# Mutating a minibinder against MraZ

The target was the transcriptional regulator MraZ from Nocardioides sp.

Target sequence: MNFLGTYTPKLDEKGRLFLPAKFRDRLAEGLVVTQGQENCLVVWPTDVFMEEARRAQATPMTVRGARDYARVLFAGADEGALDKQGRINIAAPLREYAALDREVVVIGVMDRIEIWDPVRWREYSAGAQAKFAELDEQPAHTSG

Starting binder sequence: MTSKEALAAGYFVFAGYLERNGGDPEDIRELREKARETLKDPDKLRLLHRIFSDPEKSDEFFRLLRENGFKRALEIFEEEESQ

Co-folded model of the target and the binder:
Amino acid sequence: MNFLGTYTPKLDEKGRLFLPAKFRDRLAEGLVVTQGQENCLVVWPTDVFMEEARRAQATPMTVRGARDYARVLFAGADEGALDKQGRINIAAPLREYAALDREVVVIGVMDRIEIWDPVRWREYSAGAQAKFAELDEQPAHTSG
Amino acid sequence: MTSKEALAAGYFVFAGYLERNGGDPEDIRELREKARETLKDPDKLRLLHRIFSDPEKSDEFFRLLRENGFKRALEIFEEEESQ
Repeated sequence: MNFLGTYTPKLDEKGRLFLPAKFRDRLAEGLVVTQGQENCLVVWPTDVFMEEARRAQATPMTVRGARDYARVLFAGADEGALDKQGRINIAAPLREYAALDREVVVIGVMDRIEIWDPVRWREYSAGAQAKFAELDEQPAHTSG
Repeated sequence: MTSKEALAAGYFVFAGYLERNGGDPEDIRELREKARETLKDPDKLRLLHRIFSDPEKSDEFFRLLRENGFKRALEIFEEEESQ
């Protein structure tokens, strides 16, 4: 089952937020939260996190590039689980990295979830939508 | 517990890659130290280190991961080490 859709839950004062019920089965075996390249957070099912670690090695890049990617991906990485109510807890350093406050945007992105500050998401998605509209004749753009 | 195992395994994956490709020994040591800080289970740490230091075992692990998921792939390797 793929993660799809955009949601606007609220983050409580303890750093918790409800994930959509349809996302919960994919996270039942546990999850990892990492920093995202656009100053968002990424929530991975454990098996998808392992495959992302493998894919990063297979990307055409130098050994130095692979080392640097590993440092960015694992910087502040935190393991977790959904509680019985379907909430994820986001540690304070990760909330600071992504500038998360009470209002957040949660996005399903196929095999993972992204959590964004609403302002950053609006700016990012406006730019991405403009670029997508300009790519009528090109193959589907792979983002990752 | 699976989440801690997966995060620790990720550290070992990159450490193994750097080791096989002439990476800086200090970077390799740092990644392996973070794995130990994440998962406080010496037996599993030794197993994960062994899997991801050996390219053939690493490839087999990822094959099992795709077929069975992380938890079951790790269990299969644990069972083999118990023989």

All structures and binding outcomes here were predicted by computation, and none was measured.

## The first helix and its neighbours

The first mutant combined S3Y, L7Q and Y17R, and predicted binding was reduced. In the starting binder, Ser3 hydrogen-bonded to the backbone of target Leu31 and Gly80, Leu7 lay against target Phe49, Phe74 and Ala77, and Tyr17 met target Gln57 and Ala66. The mutant could not be placed reliably. Crowding at position 3 or a polar glutamine on a hydrophobic patch may have contributed, and the starting design remained the parent sequence.

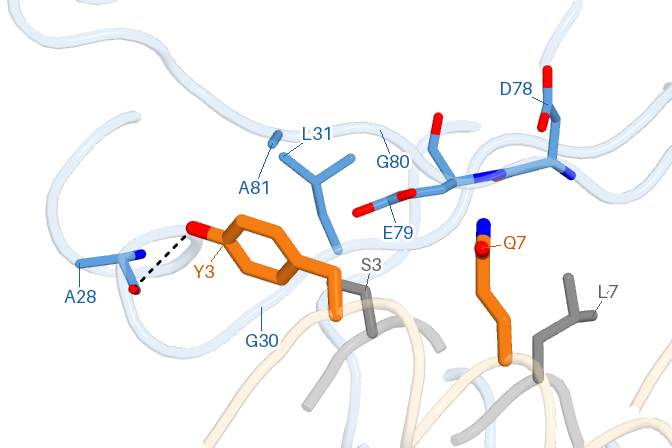
S3Y and L7Q near target Leu31, Glu79 and Gly80, with old side chains gray, new ones orange and target residues blue. These views use one predicted model apiece and draw its polar contacts as dashes; the text follows the consensus of the predictions, so the two can differ.

Y11L, R20Q and F62I together also came out behind in the prediction. Binder Tyr11 had rested on target Phe74 and binder Phe62 on target Met50 and Arg54, while binder Arg20 only grazed target Gln57. Replacing two aromatic rings with smaller side chains may have thinned the packing, but there was no dependable model of the new contacts.

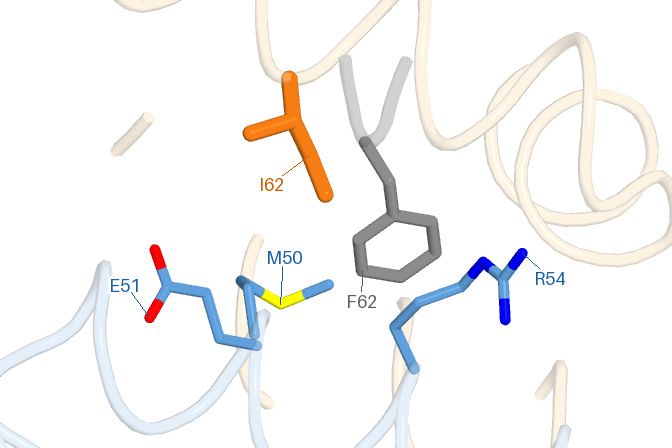
F62I beside target Met50, Glu51 and Arg54.

With S3Y alone, the modelled interaction got weaker and the binder's position was again uncertain. This mutation was therefore harmful without its two earlier companions. A tyrosine ring probably could not fit where serine's small hydroxyl reached the target backbone.

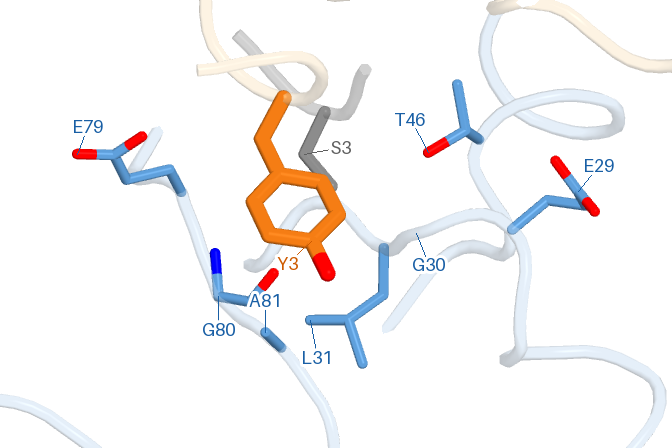
S3Y among target Gly30, Leu31, Glu79 and Gly80.

Pairing M1N with L18Y greatly improved predicted binding. Binder Met1 had made no consistent contact, whereas Asn1 lay against target Glu29 and Gly30. Binder Leu18 had only brushed target Val63 and Arg67, but Tyr18 leaned on Arg67 and hydrogen-bonded to its backbone, which a leucine side chain cannot do.

Binder Thr2 also gained a backbone hydrogen bond with target Glu29, and binder Ser3 traded its bond to target Leu31 for one to Glu79. Both ends of the first helix seemed better secured, although neither mutation was tested alone. This mutant became the parent sequence.

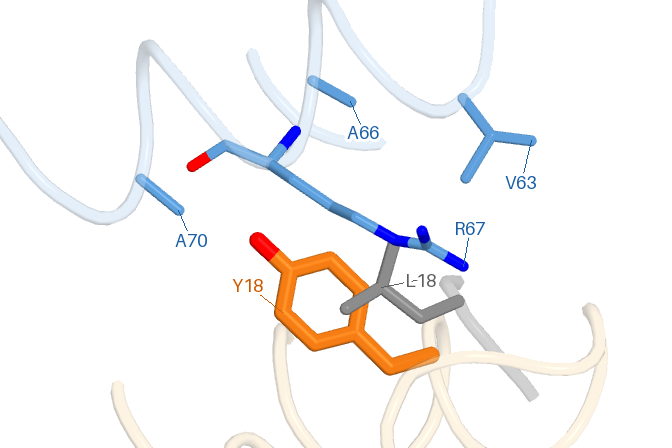
L18Y near target Val63, Ala66, Arg67 and Ala70.

K71Y, in the fifth helix, made the modelled interaction much weaker. Binder Lys71 had only skimmed target Glu29, and tyrosine found no lasting partner. Binder Ser3 switched its bond back from target Glu79 to Leu31. Losing a positive charge near a glutamate may have mattered, but these modest changes did not explain so large a drop.

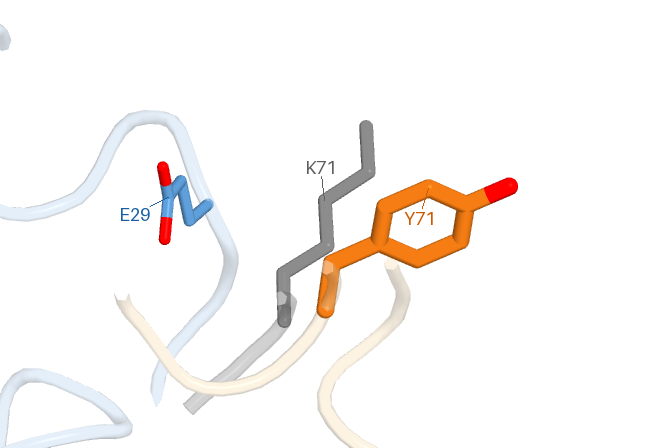
K71Y and target Glu29.

The mutant carrying F14L and F61Y fell behind the parent sequence in the prediction. Binder Phe14 had spanned target Ala53, Ala56, Ala70 and Phe74, and the smaller leucine kept only Ala70 and Phe74. Binder position 61 hardly reached target Met50 with either ring. Reduced hydrophobic coverage was a plausible cause, though contacts also shifted elsewhere, including new hydrogen bonds from binder Thr2 and Tyr17.

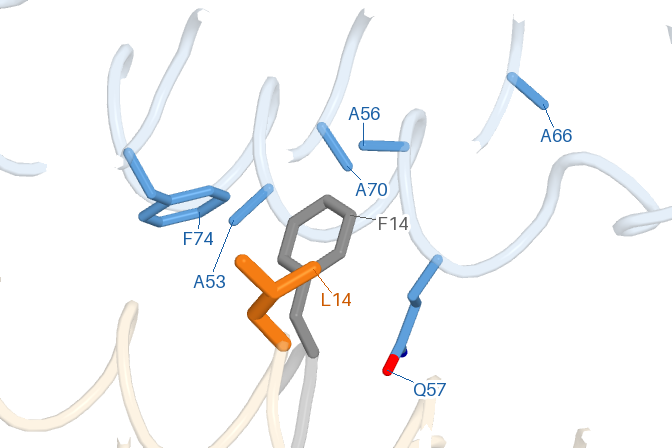
F14L facing target Ala53, Ala56, Ala70 and Phe74.

S3D sharply reduced predicted binding. In the parent sequence, Ser3 hydrogen-bonded to target Glu79 and the backbone of Gly80, while the mutant had no trustworthy placement. Aspartate is fairly small, so its negative charge near Glu79 and the loss of a hydroxyl donor were likely problems.

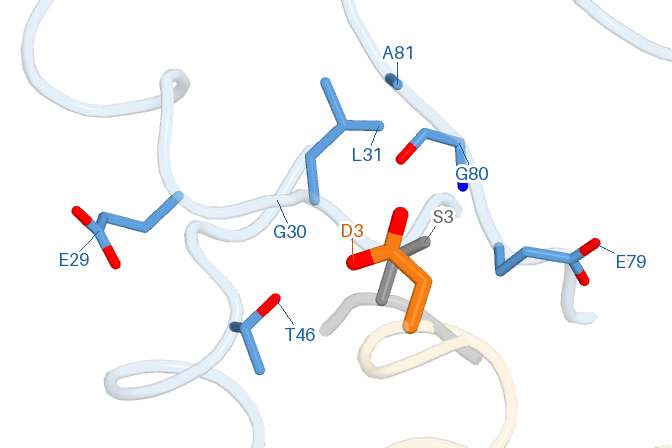
S3D near target Glu29, Glu79 and Gly80.

## Around target Gln57, Phe74 and Met50

Y17S strengthened the modelled interaction and was carried forward. Binder Tyr17 had simply rested against target Gln57. Serine kept that contact and added hydrogen bonds to both the glutamine's side chain and its backbone. Holding a hydroxyl close to the helix apparently suited this partner better than holding it at the far end of a ring.

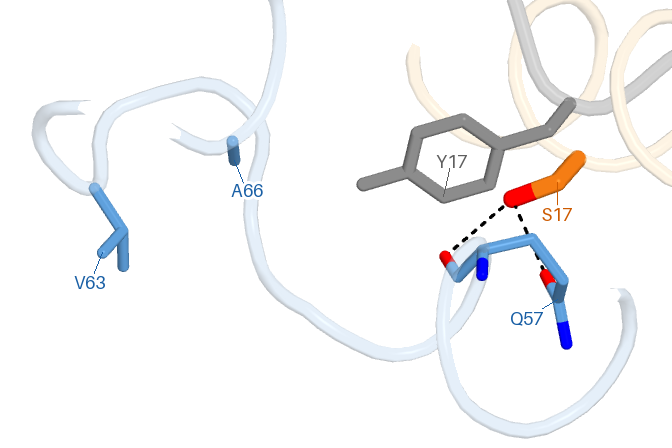
Y17S with target Gln57, Val63 and Ala66.

After Y11G, predicted binding was essentially unchanged. Glycine gave up most of binder Tyr11's contact with target Phe74. Elsewhere, binder Lys34 gained a hydrogen bond to the backbone of target Ala77, and binder Lys4 lost its salt bridge to target Glu79. Either the ring contributed little or the changes offset each other, and the parent sequence kept Tyr11.

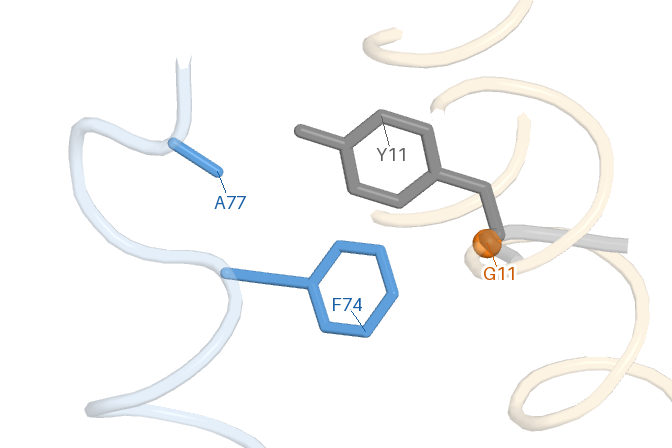
Y11G beside target Phe74 and Ala77.

S3G with S58N came out behind in the prediction. Without a hydroxyl, binder Gly3 lost the hydrogen bonds to target Glu79 and Gly80 and made only glancing contacts. Binder position 58 went from having no regular partner to grazing target Gln57. The lost bonds were the likelier cause, suggesting that small size alone was not enough at position 3.

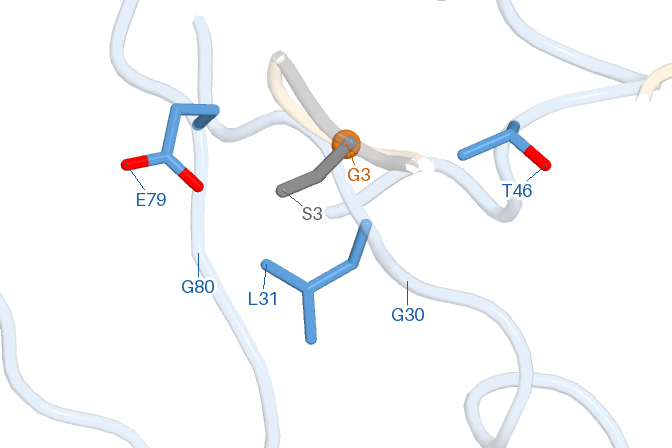
S3G among target Gly30, Leu31, Glu79 and Gly80.

F14M, E33R and L65N together improved predicted binding, and all entered the parent sequence. Binder Met14 kept Phe14's contacts with target Ala56, Gln57 and Phe74 while giving up Ala53 and Ala70. Its flexible chain thus reached Ala56, which branched leucine had not. Binder Asn65 kept Leu65's contacts with target Asp47 and Met50, lost Glu51, and used its amide to hydrogen-bond to the Asp47 backbone.

Binder position 33 had no stable target contact before or after, and binder Ser3 again exchanged its bond to target Glu79 for one to Leu31. The new asparagine bond may have helped, but the gain could not be assigned to one mutation.

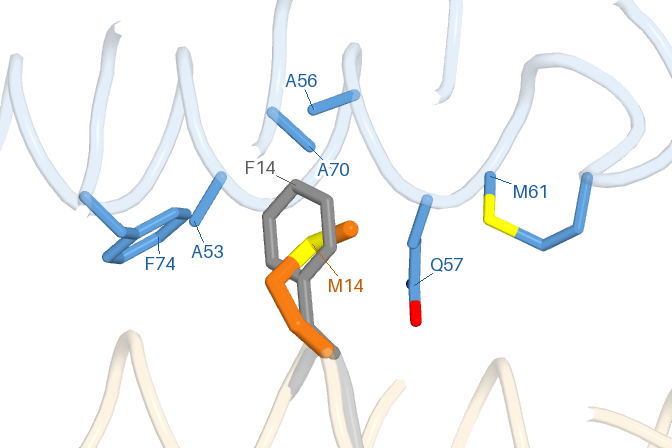
F14M facing target Ala53, Ala56, Gln57 and Phe74.

## The binder's N-terminus and fourth helix

Combining S3F, M14F and F52W left the modelled interaction far weaker, with no reliable bound arrangement. Binder Ser3 had been bonded to the backbone of target Leu31 and Gly80, and binder Phe52 had touched target Met50. M14F restored a residue that earlier parent sequences had accommodated, so added bulk at position 3 or 52 was the stronger suspect.

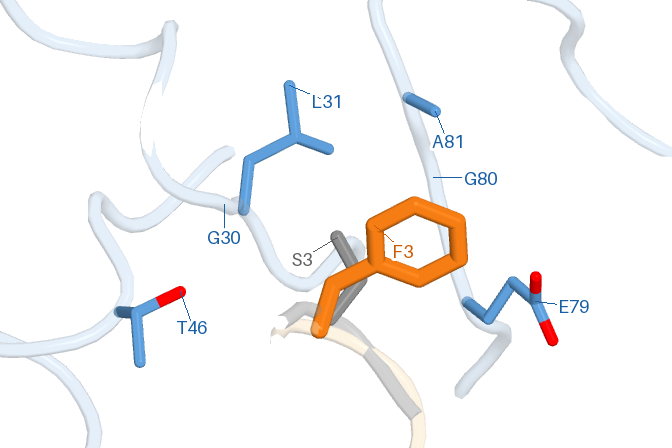
S3F near target Leu31, Thr46, Glu79 and Gly80.

A mutant with S3L, V13N and G69H landed far behind in the prediction. Leucine removed the hydroxyl at binder position 3, and asparagine put a polar group where binder Val13 had met target Ala53 and Gln57. Histidine replaced a binder loop glycine at the fringe of target Asp47. Any of these could have hurt, and the modelled complex was too uncertain to separate them.

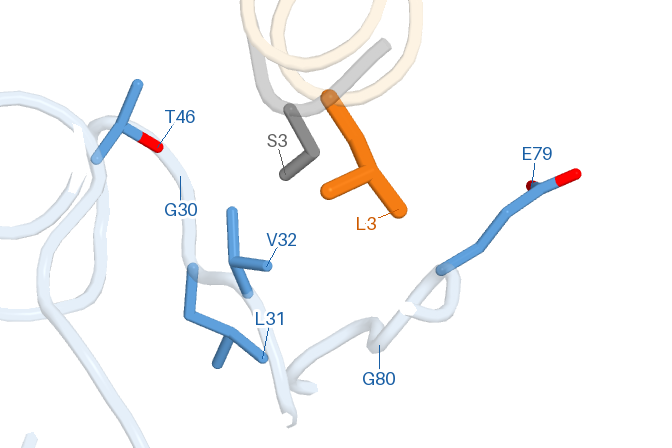
S3L beside target Leu31, Val32, Glu79 and Gly80.

Predicted binding dropped steeply with S3K, L7M and F62R. Besides losing Ser3's hydroxyl, the binder lost Leu7, which had nestled among target Val32, Phe49 and Ala77 to Glu79, and Phe62, which had covered target Met50 and Arg54. No convincing complex emerged. Lysine may have been too long for its site, and the new arginine may have been repelled by target Arg54.

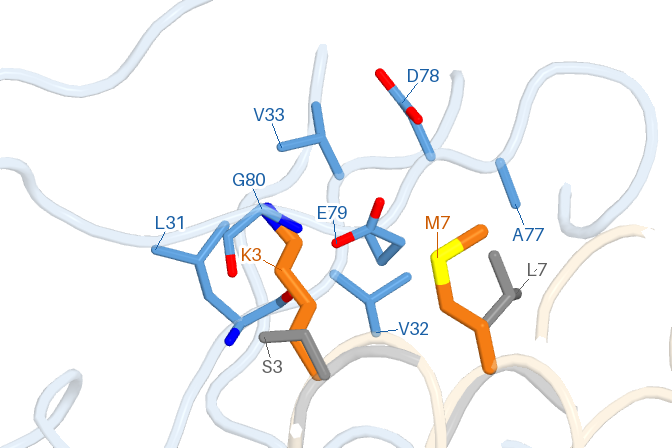
S3K and L7M, laid onto the parent sequence's pose, near target Leu31, Val32, Ala77 and Glu79.

T2S made no appreciable difference to predicted binding and was not kept. Both residues made the same hydrogen bonds to the backbone of target Glu29, and binder Lys4 regained its salt bridge to target Glu79. Threonine's extra methyl group appeared dispensable.

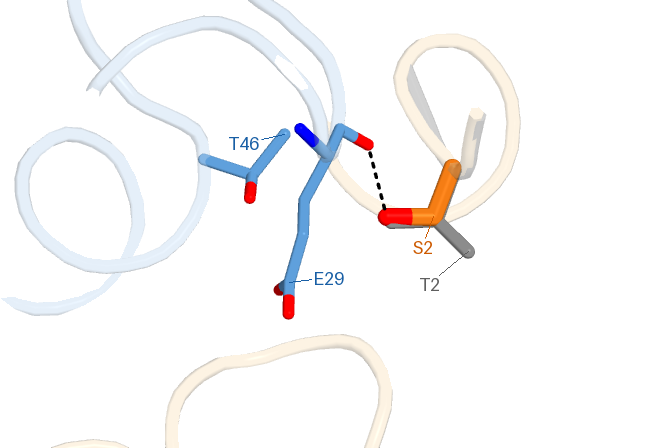
T2S with target Glu29 and Thr46.

With N65G, the modelled interaction got much weaker, and the binder could no longer be positioned with confidence. Glycine removed the side chain that had bonded to the backbone of target Asp47 and touched Met50. It also favors helices poorly, so it may have loosened the binder's fourth helix.

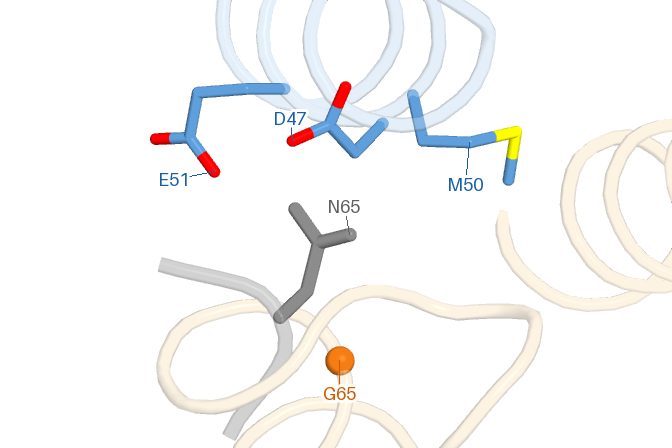
N65G beside target Asp47, Met50 and Glu51.

## The whole interface

The best design carried M1N, F14M, Y17S, L18Y, E33R and L65N. It came out far ahead of the start in the prediction, with a confidently modelled interface.

Final binder sequence: NTSKEALAAGYFVMAGSYERNGGDPEDIRELRRKARETLKDPDKLRLLHRIFSDPEKSDEFFRLNRENGFKRALEIFEEEESQ

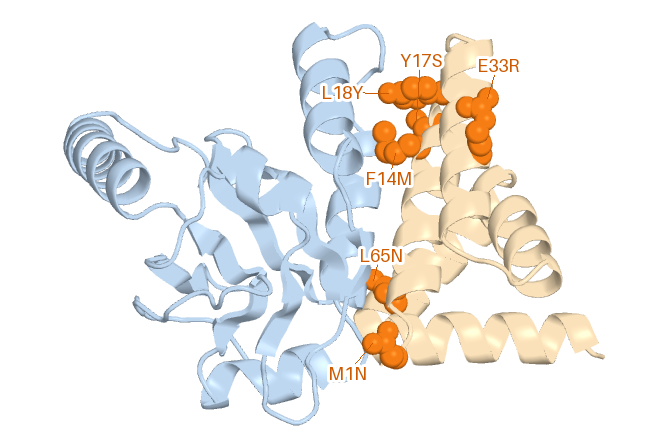
The final complex, with the target pale blue, the binder pale orange and side chains that differ from the start as orange spheres.

The predictions favored a small, neutral hydrogen-bonding residue at binder position 3, where serine reached the backbone of target Leu31 and Gly80. Every mutant that replaced it fell behind, although only tyrosine and aspartate were tested alone. Next door, position 2 accepted threonine or serine.

Hydrophobic binder residues carried the middle of the modelled interface: Leu7 against target Val32 and Phe49, Val13 and Met14 along target Ala53 to Gln57, and Phe52, Phe62 and Phe70 around target Met50. Their individual contributions were not isolated, while nearby Tyr11 could be removed at little predicted cost.

Around that core, the predictions favored short polar side chains that reached the target backbone, most clearly binder Ser17 at target Gln57 and probably binder Asn65 at target Asp47. Binder Asn1 and Tyr18 were favored as a pair, though Tyr18 ended up against target Met61 rather than Arg67. The changes they argued against were bulk or charge at binder position 3, glycine at position 65, and tyrosine in place of Lys71.